# Shaping a helical minibinder against KhpA

The starting design is an 88-residue minibinder that lays two helices across a largely helical face of KhpA, a bacterial RNA-binding protein.

Target sequence: MQRRDGQRPPQRPPRRERPPIDPDLAMNRLATLVRYIAGQLVDDPDAIQVRARRRGRAVILRLSVPHDQLGKVIGREGKIARAIRTMLGIAAVRQGVHASLTIDDQIDAQPTATS

Starting binder: QFSWDEDDEEEVEEMAEALAKAFIAALKFLKEELEEDEDEDEAKEELKEAVSIFSEAFKDFIEEHAPNNPKAAEYFDKFQREAREILQ

Folding the sequences together gives this model.
Amino acid sequence: MQRRDGQRPPQRPPRRERPPIDPDLAMNRLATLVRYIAGQLVDDPDAIQVRARRRGRAVILRLSVPHDQLGKVIGREGKIARAIRTMLGIAAVRQGVHASLTIDDQIDAQPTATS
Amino acid sequence: QFSWDEDDEEEVEEMAEALAKAFIAALKFLKEELEEDEDEDEAKEELKEAVSIFSEAFKDFIEEHAPNNPKAAEYFDKFQREAREILQ
């Protein structure tokens, strides 16, 4: 037995009135932000690596730090990393892109993957 | 090994200072980006969420690595005051 004529939730207009931003500029700004934050957290900012790729409006960031510095960026139970990802997500929405961040210890001392 | 030398008070104090600087810089960056949109209520809620997340992460660092370090606690208190100013 149906209860009502429709159970459609009310639609809200989107609050997205951001002008289109060059996705390459957005990618560079987000990478700069991540590098700046990570550089403040680790002992040697020159030892970190931030790599960025873009596919349309998807920005994929990879932060690599030395293994002994990983805890300073990730934090207990990953809470520092979560804080960084939250800020990155807010900045990404502002730039009109979607961002993801991988944090690892795979510094470029290893060969790059064949592409 | 994810830990630094937590028995070194200067390293723990330096890390607390680094957290405060990094988180405040990130919040200022976000505020500048959000102010251009004139979506004041949404921007404020996003900043409040970021402050809450950073505060929790900072608090966890203090509890784990510097529970009895007054200088680290001062960096946390300074971070909270500056974050509150950024929200307003």

Binder helix 1 runs from target K72 past I80, L41 and I37 to L33. Helix 2 covers target A83, T86, M87 and I90, while acidic binder residues pair with target R29, R76, K79 and R94. All structures and outcomes here come from computational prediction, without experimental confirmation.

Each mutant is compared with the parent sequence, meaning the best design so far. Substitutions are always in the binder, and KhpA residues are labelled as the target's.

## The two helical faces

The first mutant, A22G with A26R and E46S, is expected to be a weaker binder. No reliable pose emerges. In the parent, A22 sits against target I37, Q40 and L41, A26 against target I37, and E46 against target I90. Arginine may crowd this close fit and glycine may loosen the helix, but their effects cannot be separated.

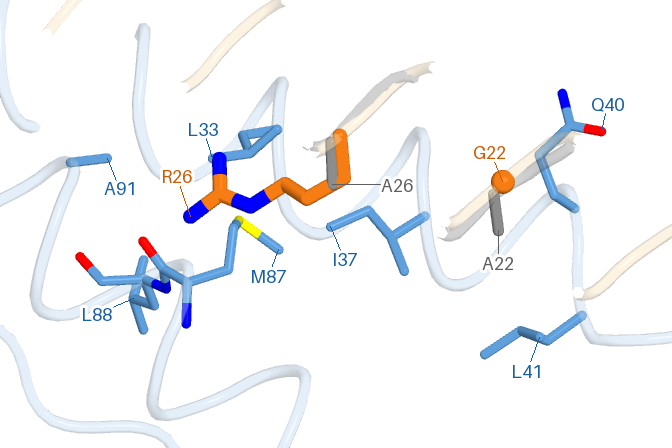
A26R and A22G laid onto the parent pose near target I37, Q40 and L41, with old side chains gray, new ones orange and target residues blue. Here and below, any dashes link polar atoms that lie close in one sampled model; a bond that most other predictions lack is treated as absent in the text.

E46L is expected to give a stronger binder and becomes the parent. On helix 2, leucine keeps the contact with target I90 and adds packing against target R94. A nonpolar side chain probably suits isoleucine and the arginine's hydrocarbon stem better than a carboxylate does. Meanwhile, E64 replaces D60 in a salt bridge to target K79.

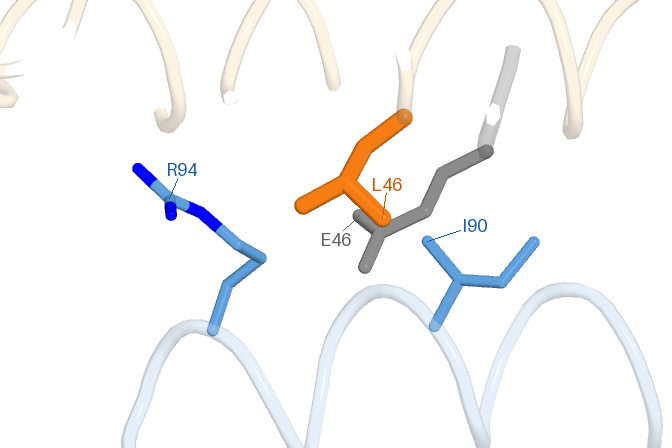
E46L beside target I90 and R94.

With M15F, the prediction is again a stronger binder, and the substitution is kept. Methionine in helix 1 reaches only target K72, whereas phenylalanine also reaches target L41 and I80, apparently bridging a nonpolar patch. Further along, F23, A26 and L30 gain packing, although L46 loses target R94.

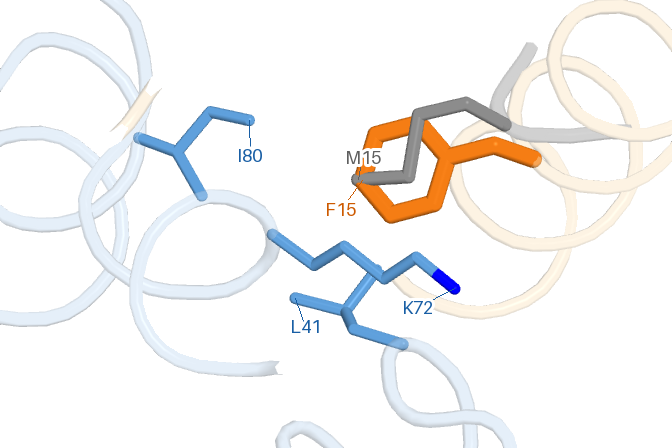
M15F among target L41, K72 and I80.

Combining F15E, E42D and F54Y is expected to make a far weaker binder. Glutamate only grazes target G71 and I80, giving up the ring's packing. The shorter D42 loses the salt bridge to target R94, while Y54 still lies against target A83 and M87. The first two changes are the likelier culprits.

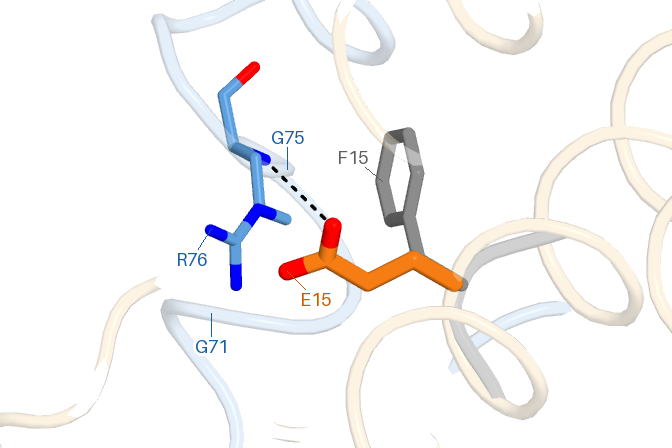
F15E near target G71, G75 and R76, with the old binder laid onto the new pose.

The L19F and E36F mutant is expected to be a weaker binder. F19 packs against target I80, which leucine only brushed. In the loop, F36 trades a salt bridge with target R18 for packing on target I90 and R94. However, the pose shifts, L30 and L34 leave target I90, and E33 parts from target R29, so the new contacts may simply displace better ones.

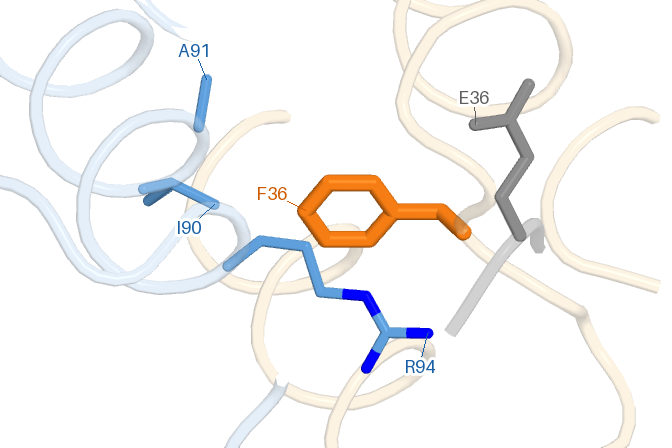
E36F near target I90, A91 and R94, with the old binder laid onto the new pose.

A weaker binder is also expected from E33V with A57I. V33 still touches target Q95 but cannot make glutamate's hydrogen bond to it or the salt bridge to target R29. On helix 2, I57 keeps target K79 and swaps I80 for A83. Its bulk may disturb its neighbours, since I53 and D60 both lose packing.

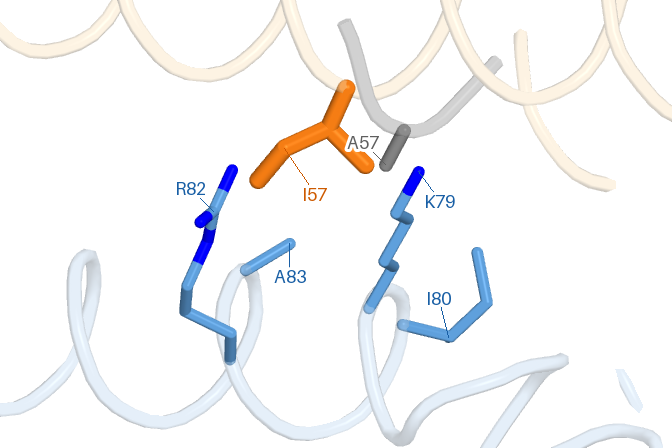
A57I beside target K79, I80, R82 and A83.

## Around target L33 and I90

F29Y with L46E is expected to be a weaker binder. Tyrosine keeps the packing against target L33. Glutamate still touches target I90 and even forms a salt bridge with target R94, but L34 loses target I90. This fits the earlier preference for leucine at 46, though tyrosine's hydroxyl could also carry a cost.

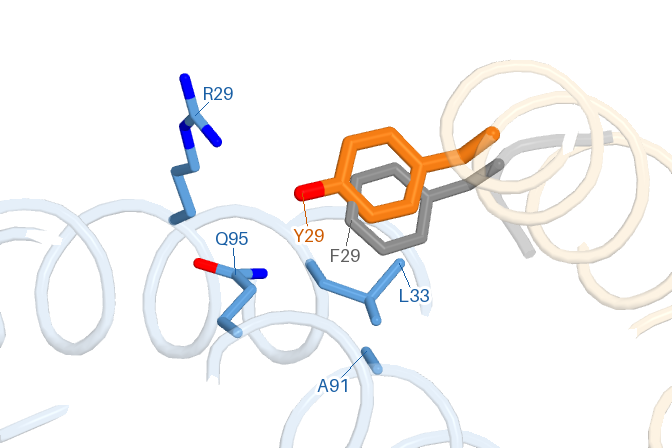
F29Y near target R29, L33, A91 and Q95.

On its own, F29E is expected to yield a far weaker binder. The ring's contact with target L33 disappears, and glutamate finds no lasting partner despite the nearby target R29. F23 and A26 lose packing, and E33 loses its salt bridge. The ring seems to hold this end of helix 1 in place.

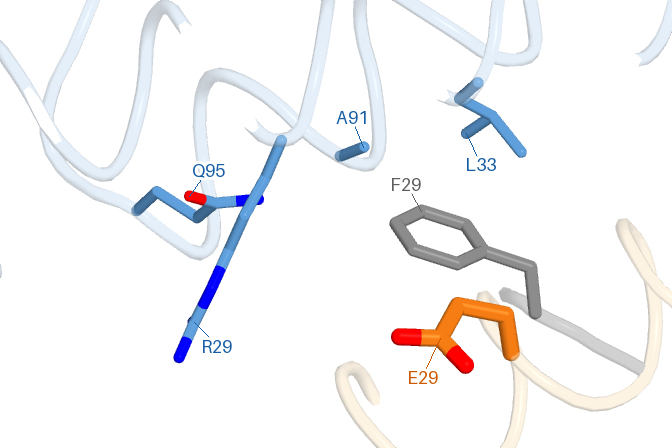
F29E near target R29, L33, A91 and Q95.

For F15W, L46R and I53T together, the expectation is a far weaker binder. Tryptophan retains target K72 and I80 but misses L41. R46 still touches target I90, though it brings positive charge to a basic neighbourhood. The smaller, more polar T53 keeps target A83 and loses T86. Any of these could contribute.

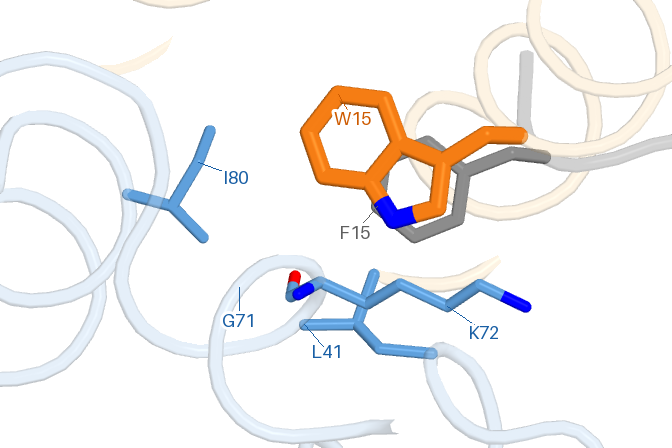
F15W among target L41, G71, K72 and I80.

The F15M, L46I and F54D mutant is expected to be a weaker binder. Methionine again reaches only target K72, undoing an earlier gain. I46 keeps target I90, while D54 loses target A83 and puts a charge against target M87, probably a poor setting for it.

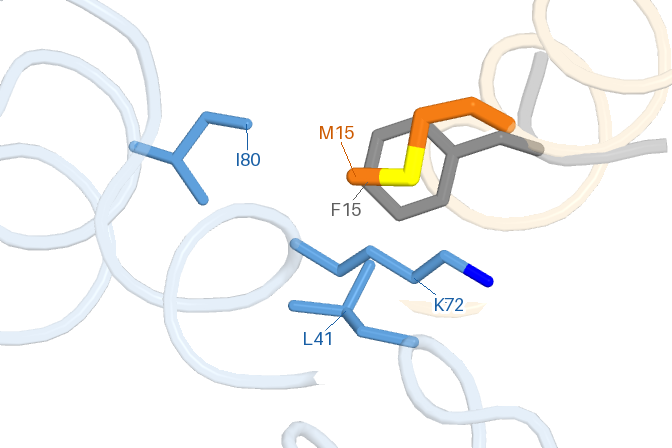
F15M beside target L41, K72 and I80.

Pairing E42Q with A50R is expected to produce a far weaker binder. The complex cannot be placed with confidence. Glutamine removes the charge that paired with target R94, and arginine replaces a small helix 2 residue that just brushed target I90. Lost attraction and crowding are both plausible causes.

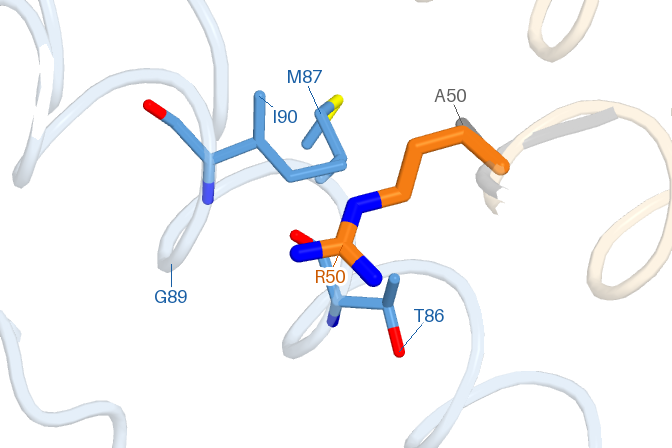
A50R laid onto the parent pose near target T86, M87, G89 and I90.

## The N-terminal loop and the target K72 patch

F2L with F15R is expected to be a weaker binder. In the N-terminal loop, leucine loses the contact with target G71. R15 leaves target L41 and I80 and rests against target K72, bringing like charges together. A new hydrogen bond from S3 to the backbone of target D68 apparently does not compensate.

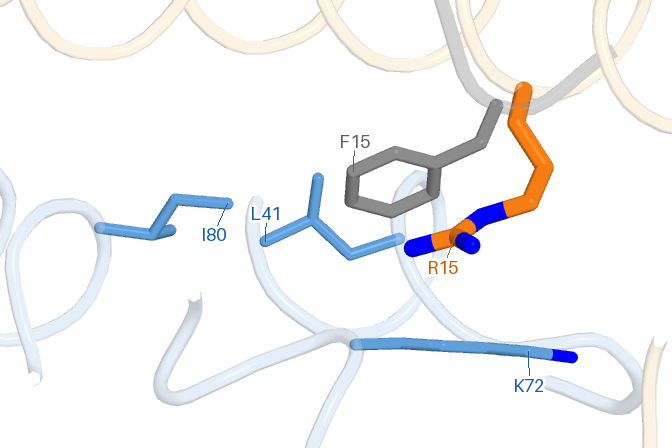
F15R beside target L41, K72 and I80.

The single substitution W4Y is expected to give a weaker binder. Tryptophan packs against target K72, whereas tyrosine makes no persistent contact. The larger ring probably covers the lysine's hydrocarbon chain better from this loop position.

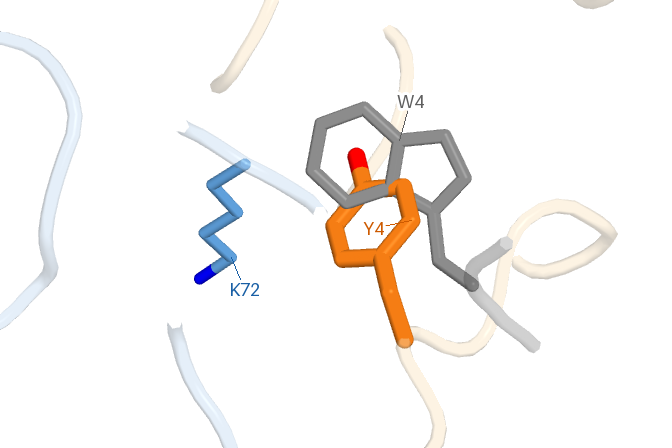
W4Y beside target K72.

From F15K and E56A, a far weaker binder is expected. Lysine gains a salt bridge to target D43, but loses target L41 and I80 and sits against the like charge of target K72. On helix 2, alanine gives up the salt bridge to target R82. The new ion pair seems a poor trade for those losses.

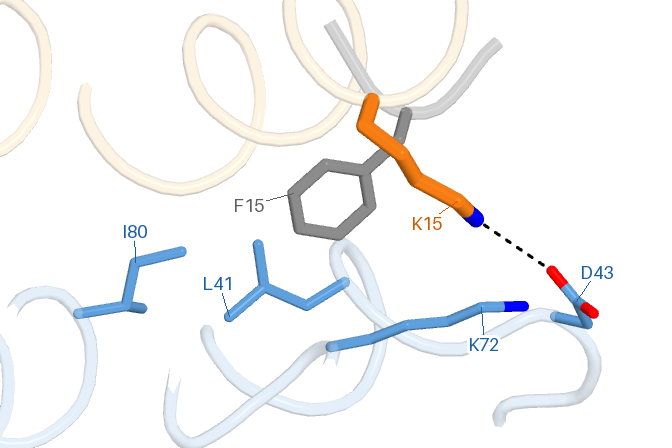
F15K among target L41, D43, K72 and I80.

The mutant carrying F15V and A22P is expected to be a far weaker binder. Its pose is too uncertain to read. Valine is probably too short to span the patch that phenylalanine covers, and proline may distort helix 1 just where it meets target I37, Q40 and L41.

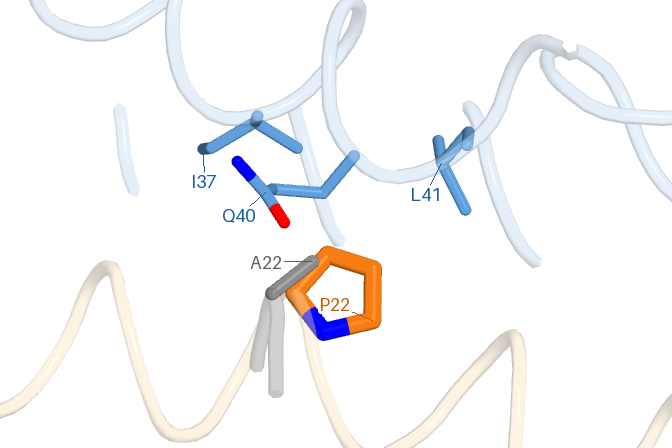
A22P near target I37, Q40 and L41.

## The middle of helix 1 and its neighbours

Q1N with A25F is expected to be a stronger binder and becomes the parent. The terminal residue merely goes from grazing target G71 to grazing target H67. Position 25 keeps target Y36 and, as phenylalanine, also reaches target L33. That wider nonpolar contact is the likelier cause, although it is not tested alone.

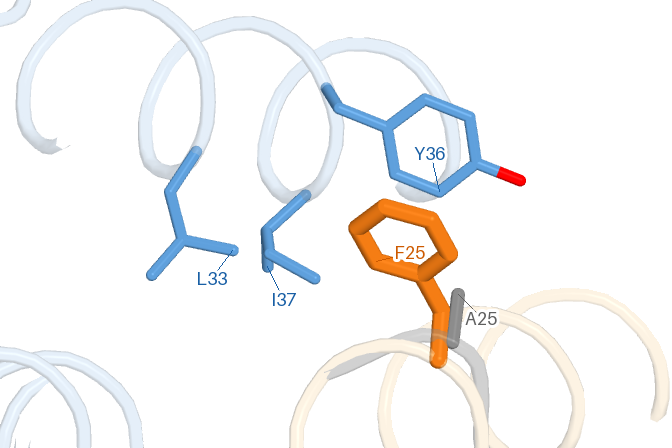
A25F beside target L33, Y36 and I37.

Together, F2D, A26G and E56D are expected to make a stronger binder, and all are carried forward. D2 loses target G71, but neighbouring S3 gains a hydrogen bond to that residue's backbone and packs against target K72. G26 touches target M87 more lightly than alanine did, and D56 preserves the salt bridge to target K79. The loop may settle better, but the contacts do not clearly explain the gain.

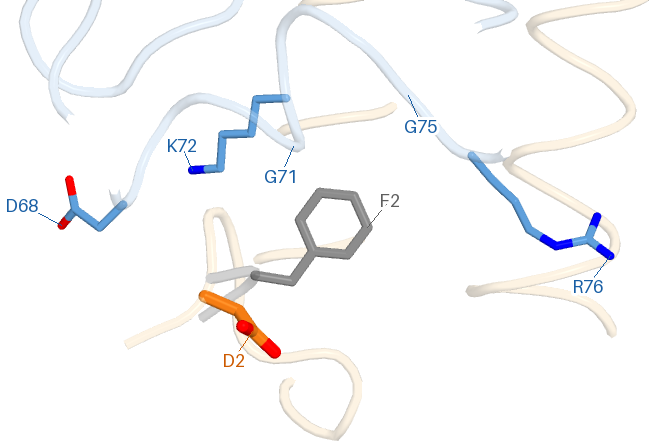
F2D near target D68, G71, K72, G75 and R76.

K21N with F54A is expected to be a stronger binder, and both substitutions stay. Position 21 only skims target Q40 before and after, though it sheds a positive charge. A54 gives up most of the ring's contact with target A83 and M87. Meanwhile, L27 gains target M87 and F29 gains target R29, while S3 loses some contacts. Removing bulk may let helix 1 seat better, but neither change can be credited alone.

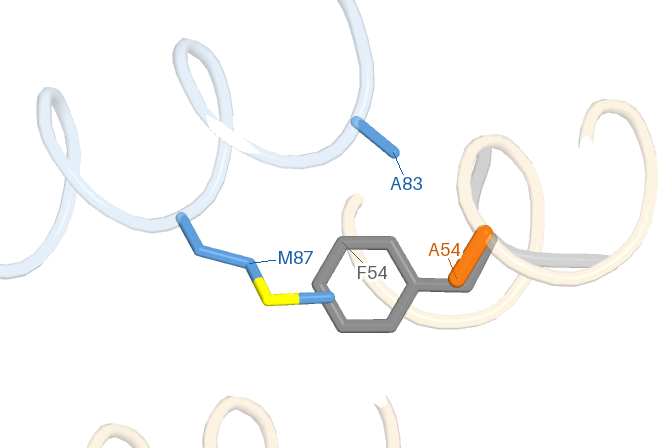
F54A beside target A83 and M87.

## What KhpA wants from a binder

That last mutant is the best overall, carrying Q1N, F2D, M15F, K21N, A25F, A26G, E46L, F54A and E56D. It has a confidently predicted interface and is expected to be a far stronger binder than the starting design.

Final binder: NDSWDEDDEEEVEEFAEALANAFIFGLKFLKEELEEDEDEDEAKELLKEAVSIASDAFKDFIEEHAPNNPKAAEYFDKFQREAREILQ

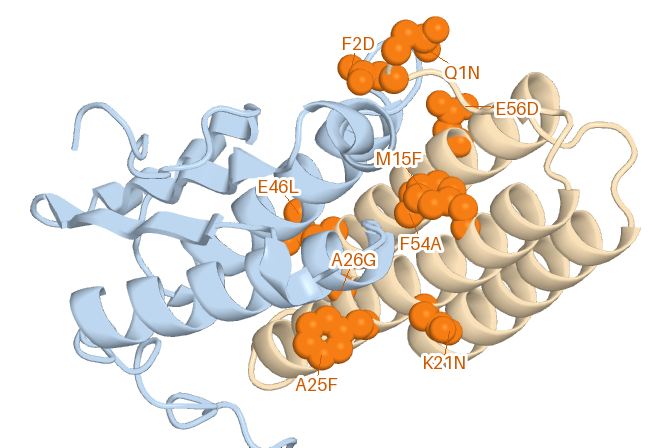
The final complex, with the target pale blue, the binder pale orange and side chains that differ from the start as orange spheres.

The predictions favor nonpolar side chains along the target's helical face. Single substitutions give the clearest support for F15 across target L41, K72 and I80, W4 on target K72, F29 on target L33, and L46 on target I90. Evidence from combined changes also favors F25 against target L33 and Y36, and small residues at binder positions 22, 26, 50, 54 and 57. Around this core, the favored design places acids at the target's basic rim: E33 at target R29, E42 at target R94, and D56, D60 and E64 at target K79 and R76.

The predictions argue against charge at binder position 15 or glutamate at 29 and, less directly, against proline in helix 1 or arginine at the close-fitting positions 26 and 50. They also caution against chasing a new salt bridge or aromatic contact at the expense of existing packing.